Sequence changes in a nanobody modelled against a Methanobrevibacter protein adenylyltransferase

Target sequence (possibly a single domain of the enzyme): MSSNSNEILKYVLSNENQDLSIRNIAHQLNKDYKNIYNLIKKLSKENIIKIEKIGNSNIIKPLKNPNPYFFQAEYSRREDILKNSKIKNIFNLLSKFYFPRIVLLFGSYGKNIYNKHSDIDLMIISEEKYHENIDRKIKILPYDIHPVFLDFEEFKQSATKKEFNVVNEAIKQNIILNGIEDYYQLIKNIDK

Starting nanobody: QVQLQESGGGLVQAGGSLRLSCTYSGQISDVLAFGWFRQAPGKERETVATIMKKSGFTQYADAVKGRFTISRDNAKDTVYLEMNSLKPEDTAVYYCASGYGGMKLRYYLNWGQGTQVTVSS

Predicted structure:
Amino acid sequence: MSSNSNEILKYVLSNENQDLSIRNIAHQLNKDYKNIYNLIKKLSKENIIKIEKIGNSNIIKPLKNPNPYFFQAEYSRREDILKNSKIKNIFNLLSKFYFPRIVLLFGSYGKNIYNKHSDIDLMIISEEKYHENIDRKIKILPYDIHPVFLDFEEFKQSATKKEFNVVNEAIKQNIILNGIEDYYQLIKNIDK
Amino acid sequence: QVQLQESGGGLVQAGGSLRLSCTYSGQISDVLAFGWFRQAPGKERETVATIMKKSGFTQYADAVKGRFTISRDNAKDTVYLEMNSLKPEDTAVYYCASGYGGMKLRYYLNWGQGTQVTVSS
């Protein structure tokens, strides 16, 4: 995947809460419209994104199928937030565990609207037997961290609900700290 | 919908103990967690303690840790809050709620009517 395609996907994944046109993406990335248009068409042909007509606008939506294009973009998004020392310390602590887990940063940090007073919202998805140990380790850190612990079935059950819930929020706007490929596998059928 | 009804509030002397009960009914298959919350006069509602339905994993606010215990009795469809070493600052209306877990109010969707706890010095 080209670095420009990775930059487009990174931007689209970071802005799923709003409708994005090709012109919006080109403007925000400070890139030539024609070049962005061609890359968008290529990504659409490769089933990475889709172009939906809403009113008179063509809106870009990520398909979010398990795909190396999305994984590379998600690694780039994670590298950006790891520049924050609090998140870096959390990431390093959580990376010492051996079992399968998905860790989502959501809330103000997931939306990239946090400040120095913001709490840190984590959704931690793993087998339930690991939740207490993870919680104990997180509590050593001197940060205002608010974990939500779920197992994989609880996450899927809540994700398929139409009504607002914390899982729907975390799916819409997050940064994936752990388990990027596993997360994409977990959500691939939820939108249906 | 889940229906929640609190009971067990009252007047108690500082240093005393009280147990609150929250009886739940209705469709709980979609409920992942229960919690106890409180609101003192003139203050915002705050989380006290939460419990995950399936695992029994519990979380507590720092102000109550070591003094309060949340538990659940599946046979009686009831969530309890055992409050020990009560202080005047524990005076509040206590609410039971159900939702998706964690320590933030917005993670909880169904709420009871509340029960008053008053701790006198």
């Amino acid at each position: 995947m080209s670095s420009n395609s990775n930059e487009i996907l990174k931007y689209v994944l970071s802005n799923e809460n709003q409708d994005l046109s090709i012109r919006n993406i080109a403007h925000q990335l400070n890139k030539d419209y024609k070049n962005i248009y061609n890359l968008i068409k290529k990504l659409s042909k490769e089933n990475i994104i889709k172009i939906e007509k809403i009113g008179n606008s063509n809106i870009i939506k990520p398909l979010k199928n398990p795909n190396p294009y999305f994984f590379q973009a998600e690694y780039s998004r994670r590298e950006d937030i790891l520049k924050n020392s609090k998140i870096k310390n959390i990431f390093n602590l959580l990376s010492k565990f051996y079992f399968p887990r998905i860790v989502l940063l959501f809330g103000s940090y997931g939306k990239n609207i946090y400040n120095k007073h913001s709490d840190i919202d984590l959704m931690i998805i793993s087998e339930e037997k690991y939740h207490e140990n993870i919680d104990r380790k997180i509590k050593i850190l001197p940060y205002d961290i608010h974990p939500v612990f779920l197992d994989f079935e609880e996450f899927k059950q809540s994700a398929t609900k139409k009504e607002f819930n914390v899982v729907n929020e975390a799916i819409k706007q997050n940064i994936i700290l752990n388990g990027i490929e596993d997360y994409y596998q977990l959500i691939k059928n939820i939108d249906k | 919908q889940v229906q929640l009804q609190e009971s067990g509030g009252g007047l108690v002397q500082a240093g005393g103990s009280l147990r609150l009960s929250c009886t739940y009914s209705g469709q709980i298959s979609d409920v992942l967690a229960f919690g106890w919350f409180r609101q003192a006069p003139g203050k915002e509602r705050e989380t006290v303690a939460t419990i995950m339905k399936k695992s029994g994993f519990t979380q507590y606010a720092d102000a109550v840790k070591g003094r309060f215990t949340i538990s659940r009795d599946n046979a009686k469809d009831t969530v309890y809050l055992e409050m020990n070493s009560l202080k005047p600052e524990d005076t509040a209306v206590y609410y039971c709620a159900s939702g998706y877990g964690g320590m933030k109010l917005r993670y909880y969707l169904n709420w009871g009517q509340g029960t008053q706890v008053t701790v006198s010095s």

The target site comprised strand residues, including H146, V148 and F149, and neighbouring helices and loops rich in acidic side chains, among them D119, D121, D151, E154, E163 and E169. All structures were computed, and the effect of each swap was inferred from a prediction rather than measured. Each variant was built on and compared with the incumbent, the best design up to that point. Nanobody residues are numbered sequentially along the chain.

Variant 1. G102D replaced a CDR3 glycine that grazed target P147 and V148. With it in place, predicted binding was far weaker than for the starting design, which remained the incumbent. No reliable pose emerged. An aspartate may have been too large, or poorly solvated, so close to these nonpolar residues.

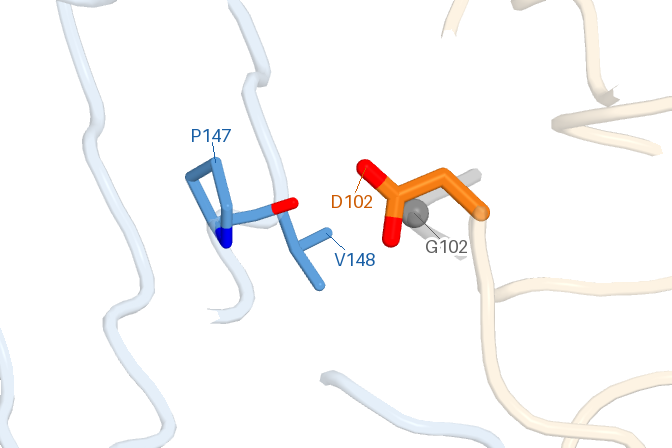
G102D beside target P147 and V148, with the old side chain gray, the new one orange and target residues blue. Dashes in these pictures mark polar contacts in a single prediction; only those that persist from model to model count as bonds in the text.

Variant 2. S29G + K54S altered CDR1, where S29 made a backbone hydrogen bond to target Q157, and CDR2, where K54 formed a salt bridge with target D151. The predicted outcome was a decline, and the pair was discarded. G29 and S54 only brushed target K161 and E154, respectively, and binder D30 now lay near the like-charged target E163. Either lost bond, or the new repulsion, could have been responsible.

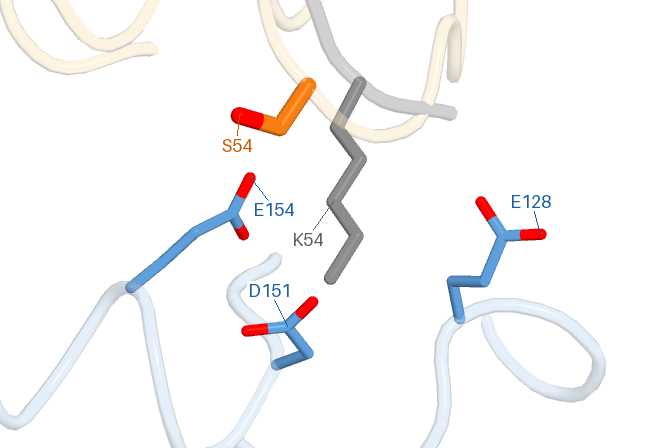
K54S with target E128, D151 and E154.

Variant 3. Y107D removed a CDR3 ring that rested against target F106, V148 and V166 and hydrogen-bonded to D121. The swap improved predicted binding, and this variant became the incumbent. D107 retained only the contact with V166, so the contacts did not explain the gain.

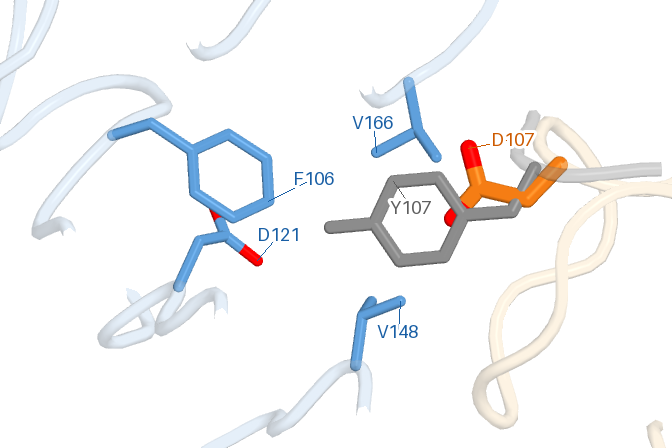
Y107D with target F106, D121, V148 and V166.

Variant 4. M52K changed a CDR2 methionine in marginal contact with target F149, L150 and E154. Upon this swap, the complex was predicted to form about as readily, and the incumbent stood. K52 hydrogen-bonded to the F149 backbone and formed a salt bridge with E154. The cost of stripping water from the lysine may have offset these bonds.

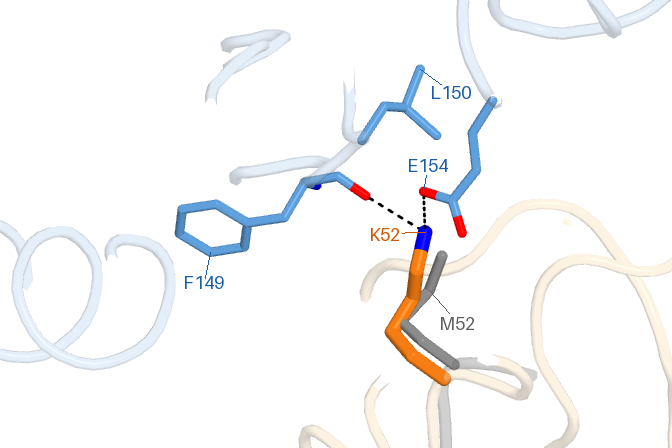
M52K with target F149, L150 and E154.

Variant 5. Y100N shortened a CDR3 residue that lay against target S158 and N165 and, in this incumbent, hydrogen-bonded to E163. With asparagine in place, modelled binding was far weaker, and the tyrosine was kept. The variant could not be placed with confidence. Asparagine offers hydrogen bonding but probably lacked the reach and broad face of the ring.

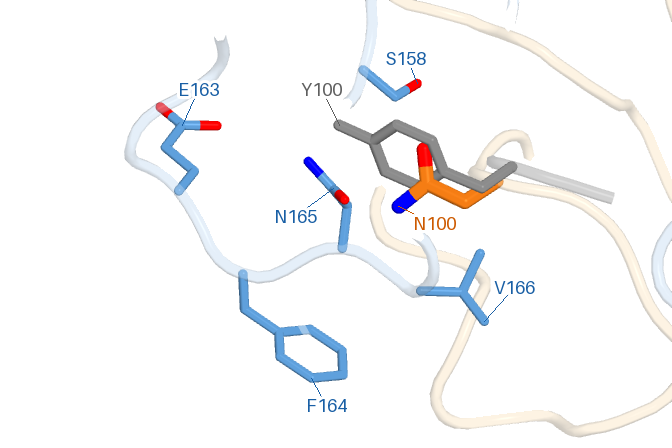
Y100N with target S158, E163, F164, N165 and V166.

Variant 6. S55A removed the hydroxyl from a CDR2 serine lying against target E128. The result was a large decline in predicted binding, and the swap was dropped. No dependable pose was found. A hydroxyl may suit an acidic neighbour, but the modest original contact did not account for so large an effect.

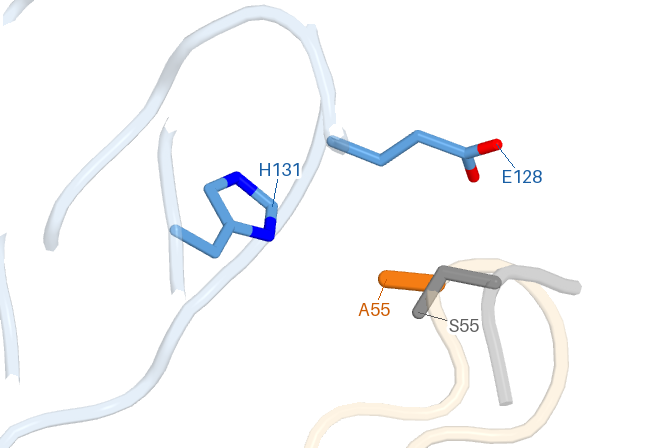
S55A with target E128 and H131.

Variant 7. L32Y enlarged a CDR1 residue that sat against target E154. It severely impaired predicted binding and was not retained. The complex had no well-defined arrangement, possibly because the rigid, longer ring did not fit the space that leucine occupied beside the target helix.

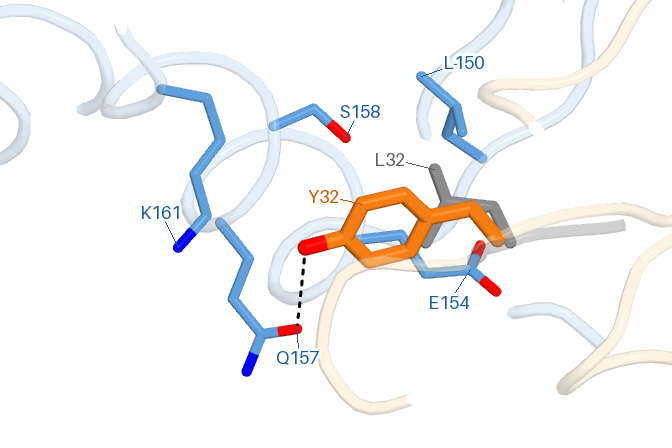
L32Y with target L150, E154, Q157, S158 and K161.

Variant 8. G101E added a side chain to a CDR3 glycine in light contact with target V148. Upon this swap, the complex was predicted to form far less readily, leaving the incumbent unchanged. No reliable pose was obtained. As at position 102, crowding, an unwelcome negative charge or loss of glycine's backbone freedom could each have contributed.

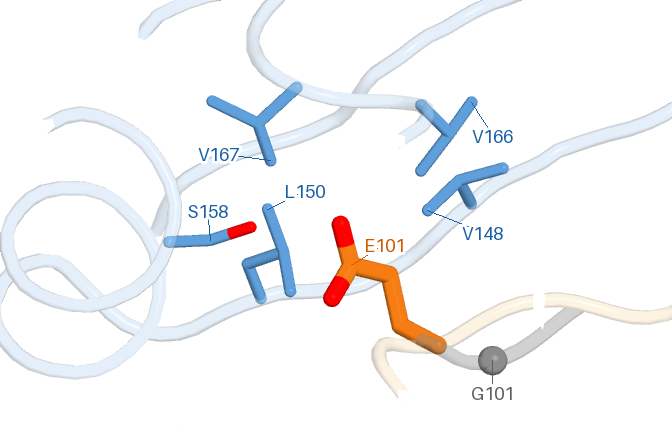
G101E with target V148, L150, S158, V166 and V167.

Variant 9. D30N + K104R changed D30 in CDR1, which packed against and formed a salt bridge with target K161, and K104 in CDR3, which paired with target D119 and D121 and lay on H146. With both in place, predicted binding was weaker, and neither was carried forward. N30 still touched K161, with a hydrogen bond replacing the salt bridge, while R104 left the lysine's partners for E169. Both swaps disturbed charge pairing, so the loss could not be assigned to either.

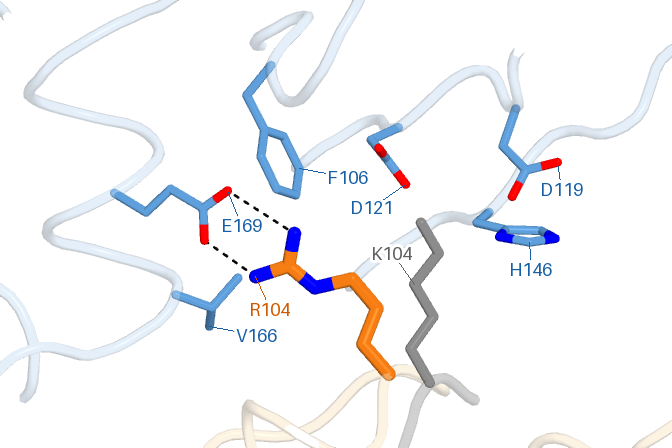
K104R with target F106, D119, D121, H146, V166 and E169.

Variant 10. M52K + L109K combined the earlier swap of M52, loosely adjacent to target F149, L150 and E154, with one at CDR3 residue L109, which had no consistent target contact. The predicted outcome was an improvement, and the pair entered the incumbent. K52 again engaged the F149 backbone and E154, and K109 formed a salt bridge with target E163. Because M52K alone had been neutral in the same background, the gain probably depended on K109 reaching this acidic loop residue. Whether it also required K52 was not tested.

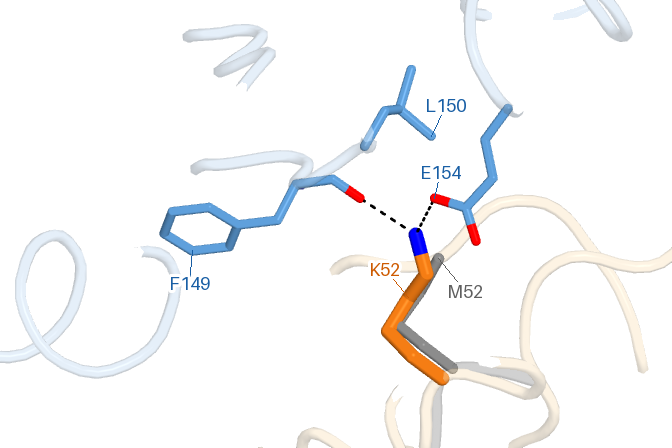
M52K, one of the paired swaps, with target F149, L150 and E154.

Variant 11. Y100S truncated the CDR3 tyrosine, which now rested on target S158, N165 and V166. The swap greatly impaired modelled binding and was discarded. S100 reached only V166, suggesting that a hydroxyl without the ring left too much of this surface uncovered.

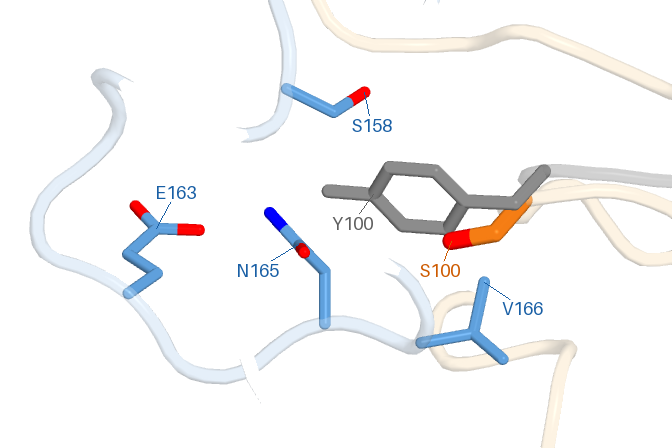
Y100S with target S158, E163, N165 and V166.

Variant 12. Y100R placed a long, cationic side chain at the same position, over target S158, N165 and V166. Upon this swap, the complex was predicted to form far less readily, and Y100 stayed. The pose was uncertain. Despite the acidic character of the wider site, length and positive charge apparently could not replace an aromatic ring here.

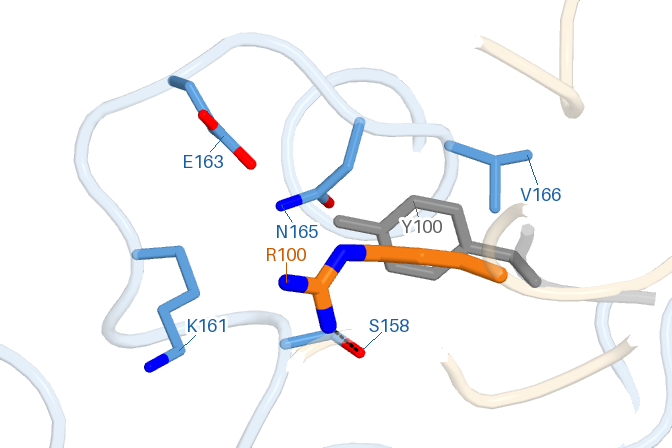
Y100R with target S158, K161, E163, N165 and V166.

Variant 13. Y100F removed only the hydroxyl from the ring contacting target S158, N165 and V166. With phenylalanine in place, predicted binding was weaker, though by less than for the other swaps at this position, and the incumbent held. F100 kept S158 and N165 but lost V166. The ring therefore seemed to supply much of the benefit, with the hydroxyl perhaps helping to seat it.

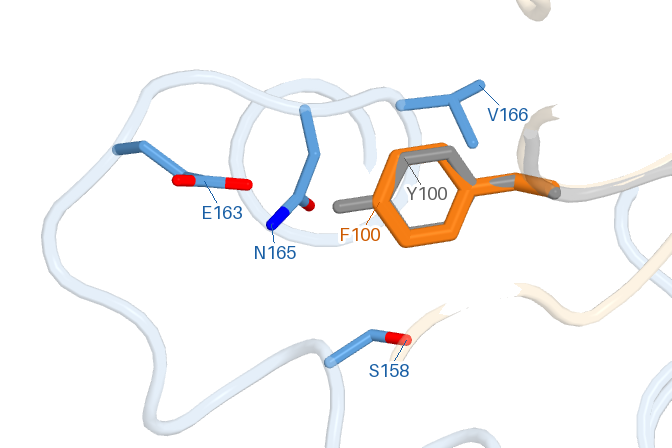
Y100F with target S158, E163, N165 and V166.

Variant 14. K104N replaced the CDR3 lysine that bridged target D119 and D121 and lay on H146. The outcome was a decline in computed binding, and the lysine was retained. N104 made only glancing contact with D121 and H146. Together with the repositioning of arginine in variant 9, this suggested that the aspartates were best served by lysine's particular shape as well as its charge.

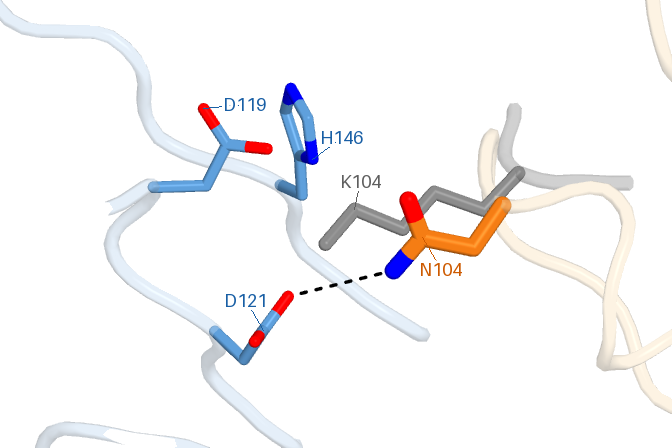
K104N with target D119, D121 and H146.

Variant 15. F57M exchanged a CDR2 ring that packed against target E132, D135 and F149 for a flexible side chain. It left predicted binding about the same and was not adopted. M57 preserved those contacts and added H131, implying that nonpolar bulk mattered more here than aromaticity.

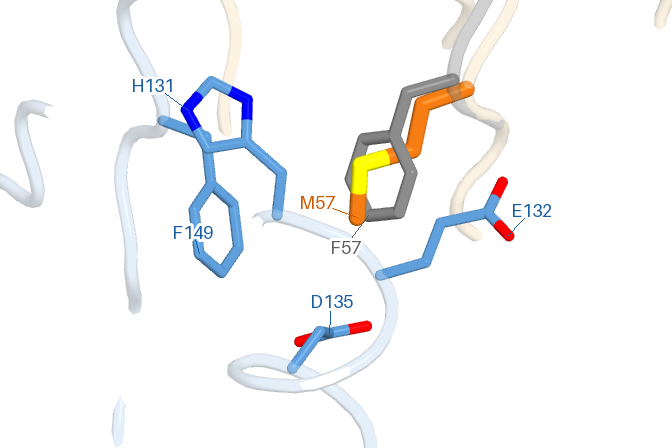
F57M with target H131, E132, D135 and F149.

Variant 16. D107Y restored the original CDR3 tyrosine in place of an aspartate that touched only target V166. Upon this swap, the complex was predicted to form more readily, and the variant became the incumbent. Y107 packed against F106, H146, V148 and V166 and hydrogen-bonded to D121 and the H146 backbone, while binder Y100 lost contact with target S158. The preference was opposite to that in variant 3. K52 and K109, added in between, may have settled the nanobody so that the ring fitted better, as the added H146 contacts suggested.

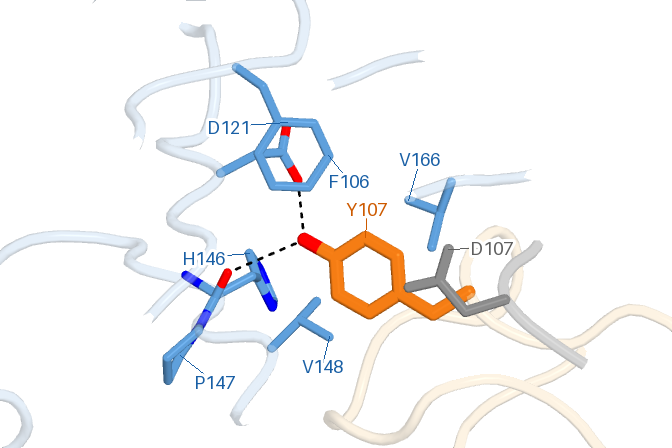
D107Y with target F106, D121, H146, P147, V148 and V166.

The last variant was the best overall. It differed from the start only by M52K + L109K, yet had far better predicted binding and a confidently modelled interface.

Final nanobody: QVQLQESGGGLVQAGGSLRLSCTYSGQISDVLAFGWFRQAPGKERETVATIKKKSGFTQYADAVKGRFTISRDNAKDTVYLEMNSLKPEDTAVYYCASGYGGMKLRYYKNWGQGTQVTVSS

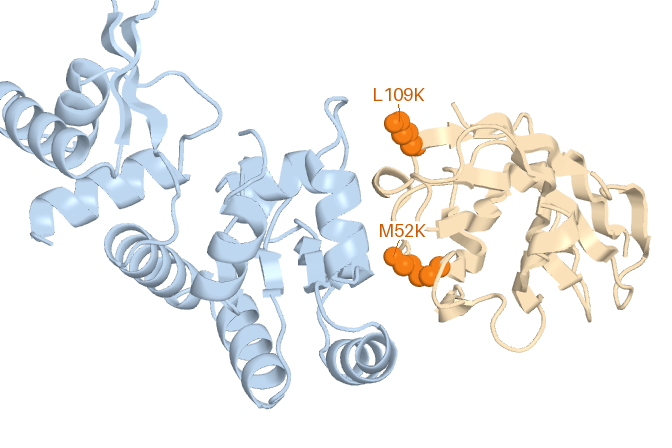
The final complex, with the target pale blue, the binder pale orange and side chains differing from the start as orange spheres.

For this target, the predictions favored a CDR3 that combined aromatic packing with well-placed positive charges. Position 100 called for tyrosine against target N165 and V166. Position 107 favored tyrosine over target F106, H146 and V148, but only in the background containing K52 and K109. Lysine suited position 104, facing D119 and D121, and position 109, facing E163. Binder R106, paired with D121 and E169, was never varied.

Outside CDR3, the models favored leucine at 32, serine at 55 and a bulky nonpolar residue at 57. Lysine at 52 complemented target E154 but gave no gain alone. Binder S29, D30 and K54, which met target Q157, K161 and D151, appeared worth preserving, although they were changed only in paired swaps. The predictions argued against acidic replacements for G101 and G102, tyrosine at 32, alanine at 55, any loss of the ring at 100 and removal of the charge at 104.